The target is a cupin domain-containing protein from the Terrabacteria group, possibly just one domain of it.

Target sequence: MTQIPEGVQSGWHYHPGEEVGYILAGTVEMHVKGREPVILAAGDGFLIPPRTPHNAKDVGPGTGQMLSVYLVDPTEPVSTLVDERSDEHSAWNG

Starting antibody Fv, with VH and VL each numbered sequentially: VH: QVQLVQSGAEVKKPGASVKVSCETSGYTYTGDVISWVRQAPGHGLEWMGWILLNDGETNYAQKLQGRVTMTTDTSTSTAYMELRSLRSDDTAVYYCARDDIFAGTMAYWGQGTLVTVSS VL: DIQMTQSPSSVSASVGDRVTITCRASQGISNFLAWFQHKPGKAPKLLIYAADKLQSGVPSRFSGSGSGTDFTLTISSLQPEDFATYYCQQYYSFPYTFGQGTRLEIK

Predicted complex (target, then binder):
């Protein structure tokens, strides 16, 4: 489960396989490379294609909460692009 | 190391078409876009559109819709931008650019291609 | 389309000066704002992304700030190589758009 504090972003990243997810709480603006941003609220699902950069931003009051499932080859890392400070927070890289 | 190398300068007459190529190297990532940006003499930068490299999906600036086609050839790692029905105000330097995943915007640029449209 | 308006259109400054350039979006763009440096005969160079993040390899005298509609690029101590035209660019929504540019000239 991923939590995004109010006004924070996950940062641009991608996964080798599909990400299928669901908004559990809050309001998230999802930016996916090649698409317009969309607003997702609790109860909304989303799909991120393989190796497609995306960035989730909390835009509502409170913390955005997402549950994600990744369909990846078990021999590959779940996230391929990582900020130099990637292990500090899962929030927006900066 | 990502490198974008564009085709050479072109001189065209009004009504003709031009096709600019952008050959990429160090280009192993397929989930991003090649953007095209132009600058007419005495003017600022203008975003023309992009093509998503993995499936060829495009998004064009509305003012160019109908006159521009962006394509790729994955076997040669080359992106193309074709602008049709050229007018004198299409005279510009045309750039291709690739996003930096981390930045989410155009970090790597080709050297530019001058296209001159003169009657 | 989101209009990006830069101010001033040009700045005349000396080496060592602090220079501030502003950029206003016609609607909210969160922090999806980049700054580019462009010199004649060269490709544009990304300086700042996400409004305030410094691109790799860019000197720390460059900084950005702002969110929503109002953004600022600051050069804390101008160097000879900084004379160029500067553009802001929104990448929030299609079509992506640039400001009209700010020309920074040596006094």
């Amino acid at each position: 489960m991923t939590q995004i504090p109010e006004g924070v972003q996950s940062g641009w990243h991608y996964h080798p396989g599909e990400e299928v997810g669901y908004i559990l709480a809050g309001t998230v603006e999802m930016h996916v490379k090649g698409r317009e941003p969309v607003i997702l609220a609790a109860g909304d699902g989303f799909l991120i294609p393989p190796r497609t950069p995306h960035n989730a931003k909390d835009v509502g009051p409170g913390t955005g909460q997402m549950l994600s499932v990744y369909l990846v080859d078990p021999t590959e890392p779940v996230s391929t692009l990582v900020d130099e400070r990637s292990d500090e927070h899962s929030a927006w890289n900066g | 190391q990502v490198q974008l190398v564009q085709s050479g300068a072109e001189v065209k007459k009004p009504g003709a078409s031009v096709k600019v190529s952008c050959e990429t190297s160090g280009y192993t990532y397929t989930g991003d876009v090649i953007s095209w940006v132009r600058q007419a003499p005495g003017h600022g930068l203008e975003w023309m559109g992009w093509i998503l490299l993995n499936d060829g999906e495009t998004n064009y600036a509305q003012k160019l819709q109908g006159r521009v086609t962006m394509t790729t050839d994955t076997s040669t790692s080359t992106a193309y931008m074709e602008l049709r029905s050229l007018r004198s105000d299409d005279t510009a330097v045309y750039y291709c650019a690739r996003d930096d995943i981390f930045a989410g915007t155009m970090a790597y640029w080709g050297q530019g291609t001058l296209v001159t449209v003169s009657s | 389309d989101i209009q990006m308006t830069q101010s001033p259109s040009s700045v005349s400054a000396s080496v060592g000066d602090r220079v501030t350039i502003t950029c206003r979006a016609s609607q909210g763009i969160s922090n999806f704002l980049a700054w580019f440096q462009h010199k004649p005969g060269k490709a544009p160079k990304l300086l700042i992304y996400a409004a305030d993040k410094l691109q790799s390899g860019v000197p720390s005298r460059f900084s950005g700030s702002g969110s929503g509609t109002d953004f600022t690029l600051t050069i804390s101590s101008l160097q000879p190589e900084d004379f160029a035209t500067y553009y802001c660019q929104q990448y929030y929504s299609f079509p992506y758009t640039f400001g009209q540019g700010t020309r920074l000239e040596i006094k």

All structures and binding changes here come from computational prediction, and none was measured in the lab.

The first variant makes three swaps in the first CDR of VL: S to N at position 30, N to D at position 31 and F to S at position 32. Together they are predicted to be strongly advantageous. Originally, VL S30 and VL N31 hydrogen-bond to the target's K57 and Q9 respectively, while VL F32 rests on target H31. Now, in a shifted pose, VL N30 reaches target E29, VL D31 keeps the bond to Q9 and adds a salt bridge to K57, and VL S32 also bonds to K57. Surrounding that lysine with a carboxylate and a hydroxyl plausibly outweighs the lost aromatic packing, though the swaps share the credit. This becomes the working design.

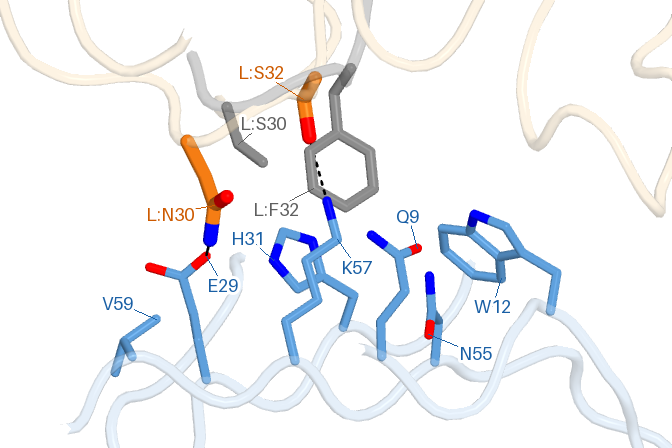
VL F to S at position 32 and S to N at position 30 near target Q9, E29, H31 and K57, with old side chains gray, new ones orange and target residues blue. Throughout, dashed lines are the polar contacts of just the one model drawn; only those that persist from model to model count as bonds in the text.

Next come G to R at position 26 and Y to K at position 27 in VH, with F to L at position 94 in VL. The combination is predicted to be damaging. Neither new basic side chain finds a steady partner, and VH Y27 was only brushing target H89. In the third CDR of VL, F94 lay against the target's G34, R35 and E36, with a backbone hydrogen bond to E36, whereas the leucine merely grazes E36. Losing hold of that loop may be the cost, but the pose also moves, and the working design is kept.

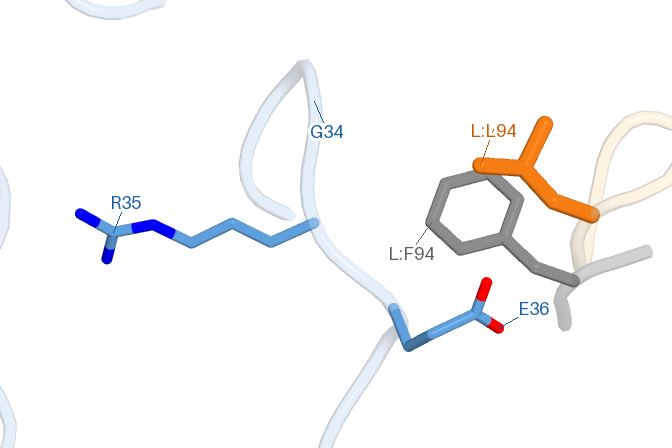
VL F to L at position 94, beside target G34, R35 and E36.

A single swap in VL, P to Y at position 95, is predicted to be advantageous. The proline had no steady target contact, the tyrosine only skims target E36, and neighboring VL F94 stops packing against target G34. These contacts do not explain the gain, although removing a proline could let the CDR settle differently. VL Y95 joins the working design.

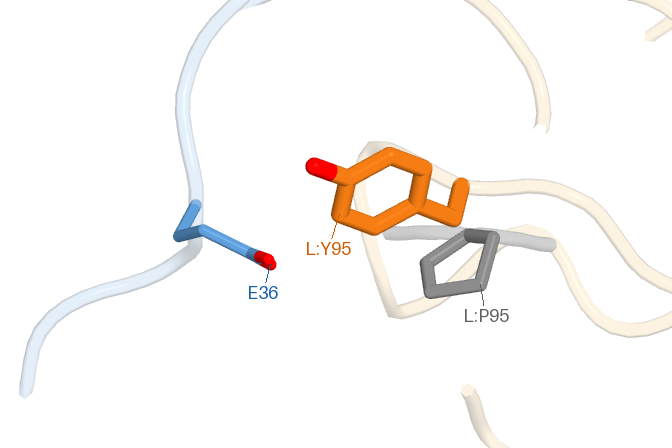
VL P to Y at position 95, with target E36.

Pairing G to F at position 31 in VH with F to A at position 94 in VL is predicted to be tolerated, with no real change. The new ring in the first CDR of VH packs against target Y14 and R51, where glycine made only glancing contacts, but the pose shifts and VH Y29 leaves target P53. VL A94 keeps the backbone bond to target E36 while giving up the packing on R35 and E36. Gains and losses may simply cancel, and neither swap is kept.

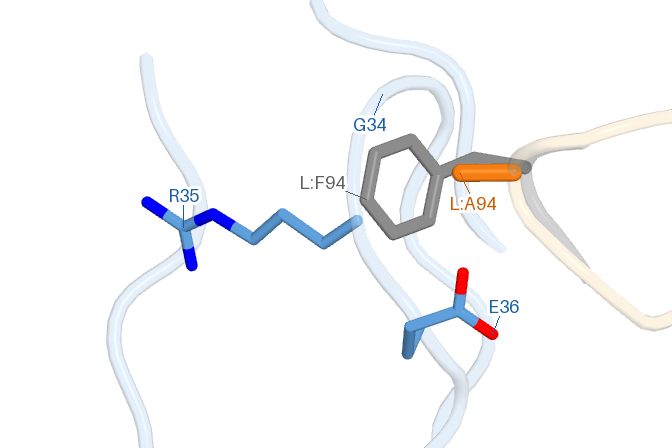
VL F to A at position 94 beside target G34, R35 and E36, with the old binder laid onto the new pose.

The following variant combines D to A at position 99 in VH with F to I at position 94 in VL, and is predicted to be severely damaging. No reliable binding arrangement emerges, so only the old contacts can guide us. VH D99, in the third CDR, forms a salt bridge with target K33 that alanine cannot make, and VL F94 holds the adjacent stretch at target R35 and E36. Both swaps thus threaten the same target loop, and the working design stands.

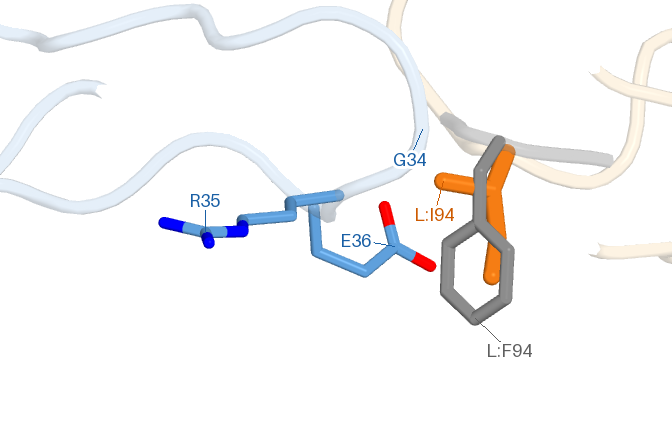
VL F to I at position 94 near target G34, R35 and E36, with the variant laid onto the earlier design's pose.

In VH, G to R at position 31, D to G at position 99 and F to H at position 102 are tried together. This too is predicted to be severely damaging, and again the complex cannot be placed with confidence. The salt bridge to target K33 is the substantial contact at stake, since VH G31 only brushes target K33, R51 and P53, and VH F102 only brushes target W12. An arginine near K33 and R51 could add repulsion. Removal of VH D99 is common to both collapses, which implicates it without isolating it. Nothing is carried forward.

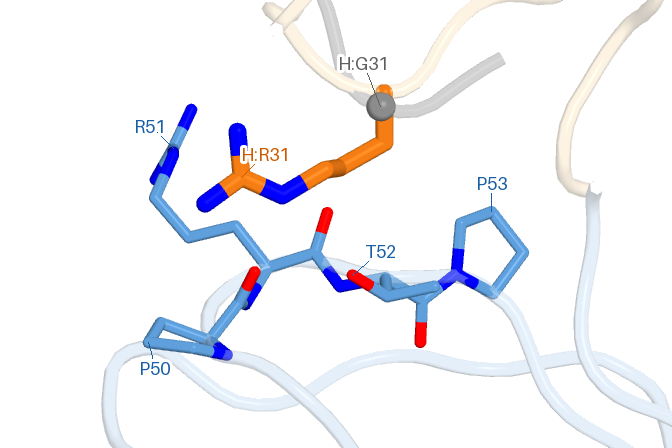
VH G to R at position 31 near target P50, R51, T52 and P53, with the variant laid onto the earlier design's pose.

Swapping I to L at position 101 in VH and F to R at position 94 in VL is predicted to be advantageous. The isoleucine packed against target Y14 and P53, and leucine extends this to W12 and H13, perhaps because branching farther from the backbone suits this ring-rich patch. VL R94 preserves the packing on target R35 and E36 and the backbone bond to E36, and adds a hydrogen bond to the backbone of target G34. Arginine offers both a long stem for packing and a polar tip. Either swap could drive the gain, and both enter the working design.

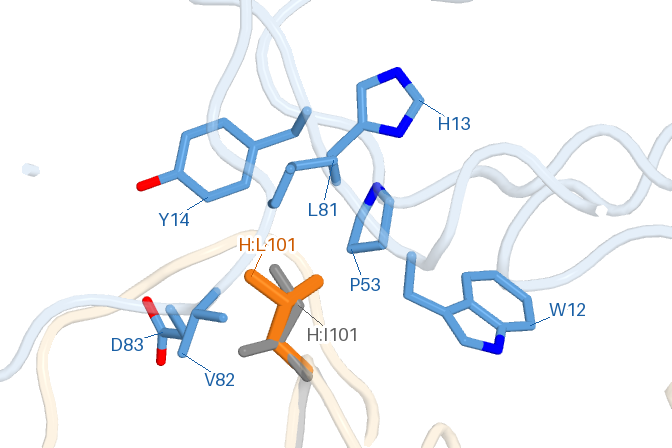
VH I to L at position 101 among target W12, H13, Y14 and P53, with the old binder laid onto the new pose.

With Y to W at position 27 and F to I at position 102, both in VH, the variant is predicted to be tolerated, doing about as well as the working design. Neither aromatic at position 27 engages the target steadily, and isoleucine grazes target W12 much as phenylalanine did. The pose shifts and VH G31 gains a backbone-to-backbone hydrogen bond with target R51, to no net benefit. Both positions look peripheral here, and the swaps are dropped.

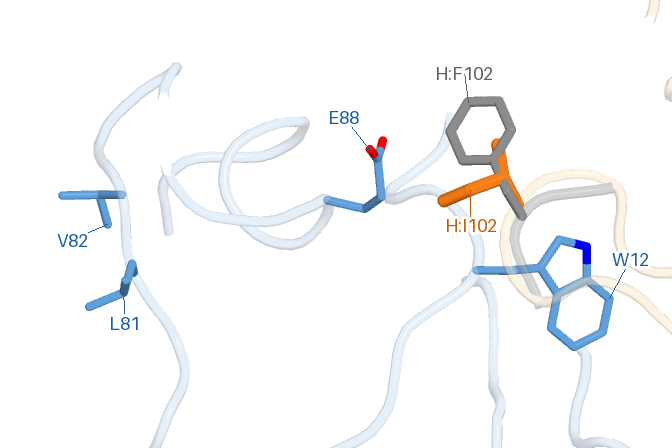
VH F to I at position 102, near target W12, L81, V82 and E88.

Then E to Q at position 57 in VH is combined with Y to L at position 92 in VL. The pair is predicted to be severely damaging, and yields no trustworthy pose. VH E57, in the second CDR, had only slight contact with target G34. VL Y92, in its own chain's third CDR, hydrogen-bonds to target E29 and packs against E29, H31 and P37, making it the likelier source of the loss. The working design is unchanged.

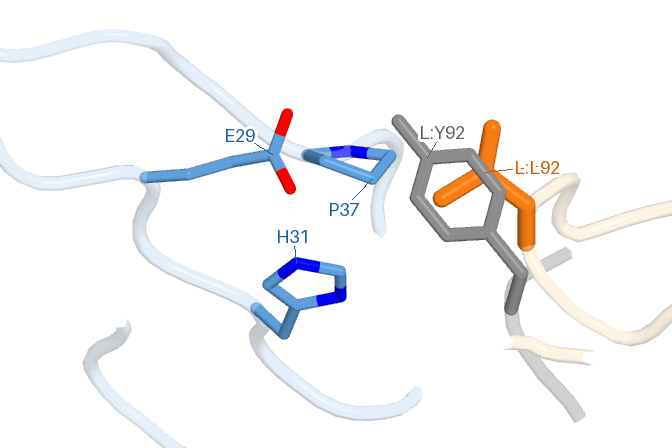
VL Y to L at position 92, with target E29, H31 and P37.

On its own, T to A at position 30 in VH is predicted to be tolerated, making little difference. Threonine had no steady contact, while alanine packs against W92 near the target's C-terminus. So small a nonpolar contact apparently adds little, and the threonine stays.

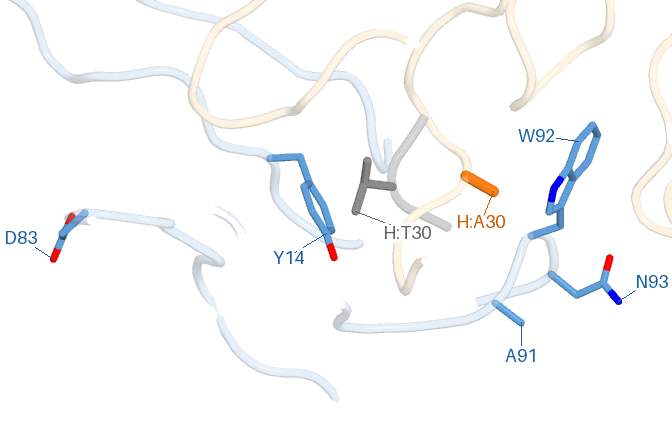
VH T to A at position 30, near target Y14, A91 and W92.

Two more swaps in the first CDR of VH, Y to D at position 27 and Y to I at position 29, are predicted to be damaging. By this stage VH Y27 has no steady partner and VH Y29 only brushes target R51, and neither replacement engages the target. In the shifted pose, VH N54 packs on target R51 and VL Y96 bonds to target K33, but VL R94 loses its bond to target G34. The tyrosines may help shape the CDR and so position the Fv indirectly. Both are retained.

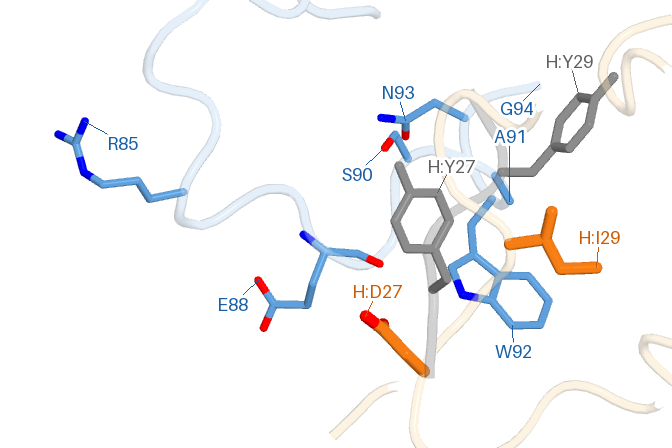
VH Y to I at position 29 and Y to D at position 27, near target R85, E88, A91 and W92.

Reverting D to N at position 31 in VL is predicted to be damaging. Asparagine still hydrogen-bonds to target K57, but the salt bridge and the bond to target Q9 are gone. The two side chains are nearly the same shape, so this single swap argues that the negative charge matters. VL D31 remains.

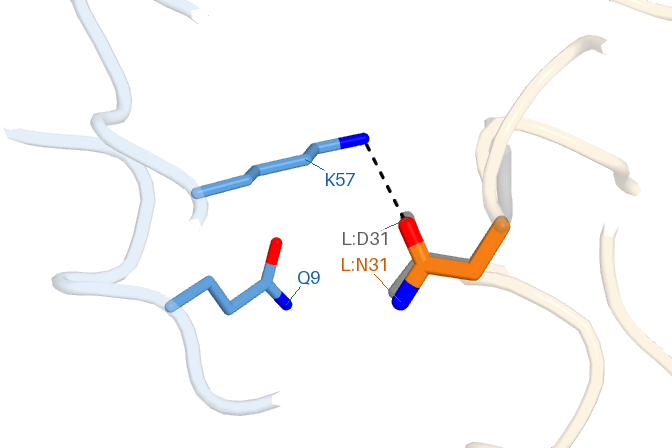
VL D to N at position 31, with target Q9 and K57.

In the second CDR of VH, L to K at position 53 is predicted to be damaging as well. Leucine packs against target W92, whereas lysine finds no steady contact, consistent with a preference for a nonpolar partner there. The pose moves, bringing hydrogen bonds from VH N54 to the backbone of target P50 and from VL Y96 to target K33, plus packing of VH F102 on target H89. These evidently do not compensate, and the bond from VL R94 to target G34 is lost too. The working design keeps its leucine.

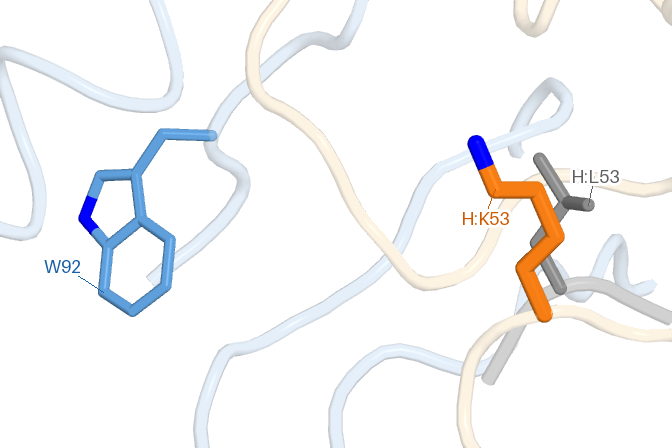
VH L to K at position 53, beside target W92.

Made alone, Y to L at position 92 in VL is predicted to be severely damaging. Leucine still packs against target H31 and P37 but loses both the hydrogen bond and the packing with E29, while VL R94 lets go of the target's G34 backbone. This swap suffices for a large loss without any change at VH E57. Hydrophobic bulk alone seems inadequate where tyrosine supplies reach and a hydroxyl, so VL Y92 stays.

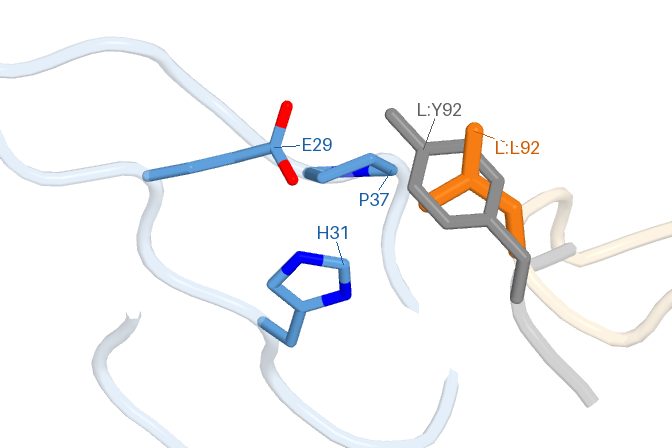
VL Y to L at position 92 as a single swap, with target E29, H31 and P37.

Another variant brings together D to E at position 32 and L to N at position 101 in VH with S to P at position 93 in VL. It is predicted to be severely damaging. VH E32 loses the aspartate's light contact with target K33 and P53, and polar VH N101 retains only target Y14 from the leucine's patch. VL P93 packs against target W12, H31, V32, K33 and P37, but cannot make serine's hydrogen bond to E36, and VL R94 loses its backbone bond to that residue. The pose shifts, giving VH W50 and VH N54 new contacts, yet these seem a poor exchange for the old ones. None of the swaps is adopted.

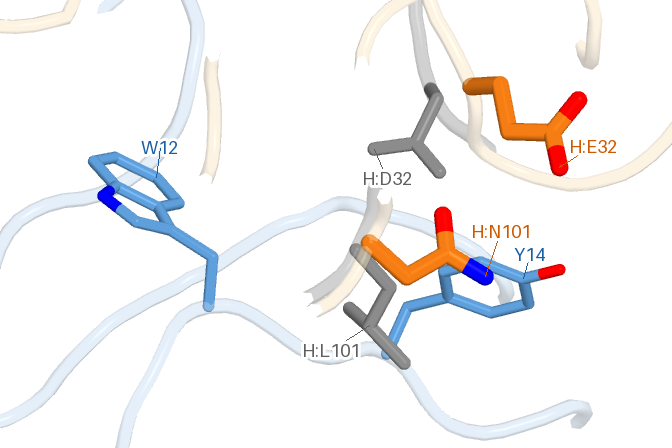
VH L to N at position 101 and D to E at position 32 near target W12 and Y14, with the old binder laid onto the new pose.

The best design overall is therefore the seventh variant, which carries VL N30, D31, S32, R94 and Y95 together with VH L101. It is predicted to be far better than the start, with a confidently modelled interface.

Final sequence: VH: QVQLVQSGAEVKKPGASVKVSCETSGYTYTGDVISWVRQAPGHGLEWMGWILLNDGETNYAQKLQGRVTMTTDTSTSTAYMELRSLRSDDTAVYYCARDDLFAGTMAYWGQGTLVTVSS VL: DIQMTQSPSSVSASVGDRVTITCRASQGINDSLAWFQHKPGKAPKLLIYAADKLQSGVPSRFSGSGSGTDFTLTISSLQPEDFATYYCQQYYSRYYTFGQGTRLEIK

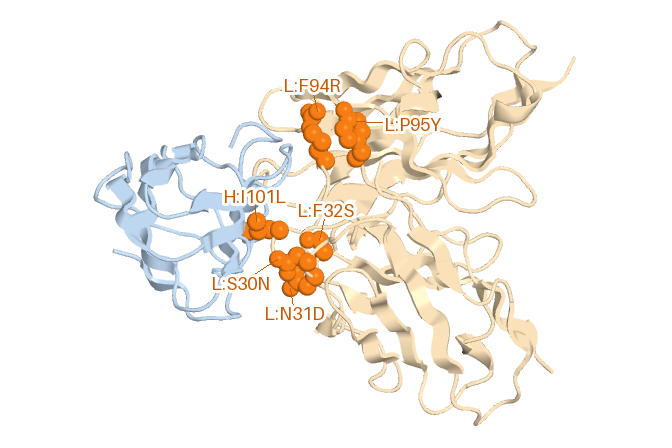
The final complex, with the target pale blue, the binder pale orange and side chains that differ from the start as orange spheres.

Against this target, the predictions favor acidic partners for two lysines: VL D31 for K57, supported by VL S32, and VH D99 for K33, supported by the backbone of VH G104. They favor tyrosine at VL position 92, bonding to target E29 and covering H31 and P37, with VL N30 also reaching E29. Along the target's G34 to E36 loop, they favor hydrogen bonding from VL S93 and the long, polar VL R94, with tyrosine rather than proline at VL position 95. Nonpolar side chains suit the aromatic surfaces: VH L101 on target W12, H13, Y14 and P53, and VH L53 on target W92, which VH I34 and nearby framework residues also contact.

The clearest things to avoid, judging by single swaps, are neutralizing VL D31, trading VL Y92 for leucine and putting lysine at VH position 53. Combined swaps also caution against removing VH D99, making VH position 101 polar, placing proline at VL position 93 or replacing both VH Y27 and Y29. Extra contacts at the periphery bring little predicted benefit, especially when they come at the expense of these central ones.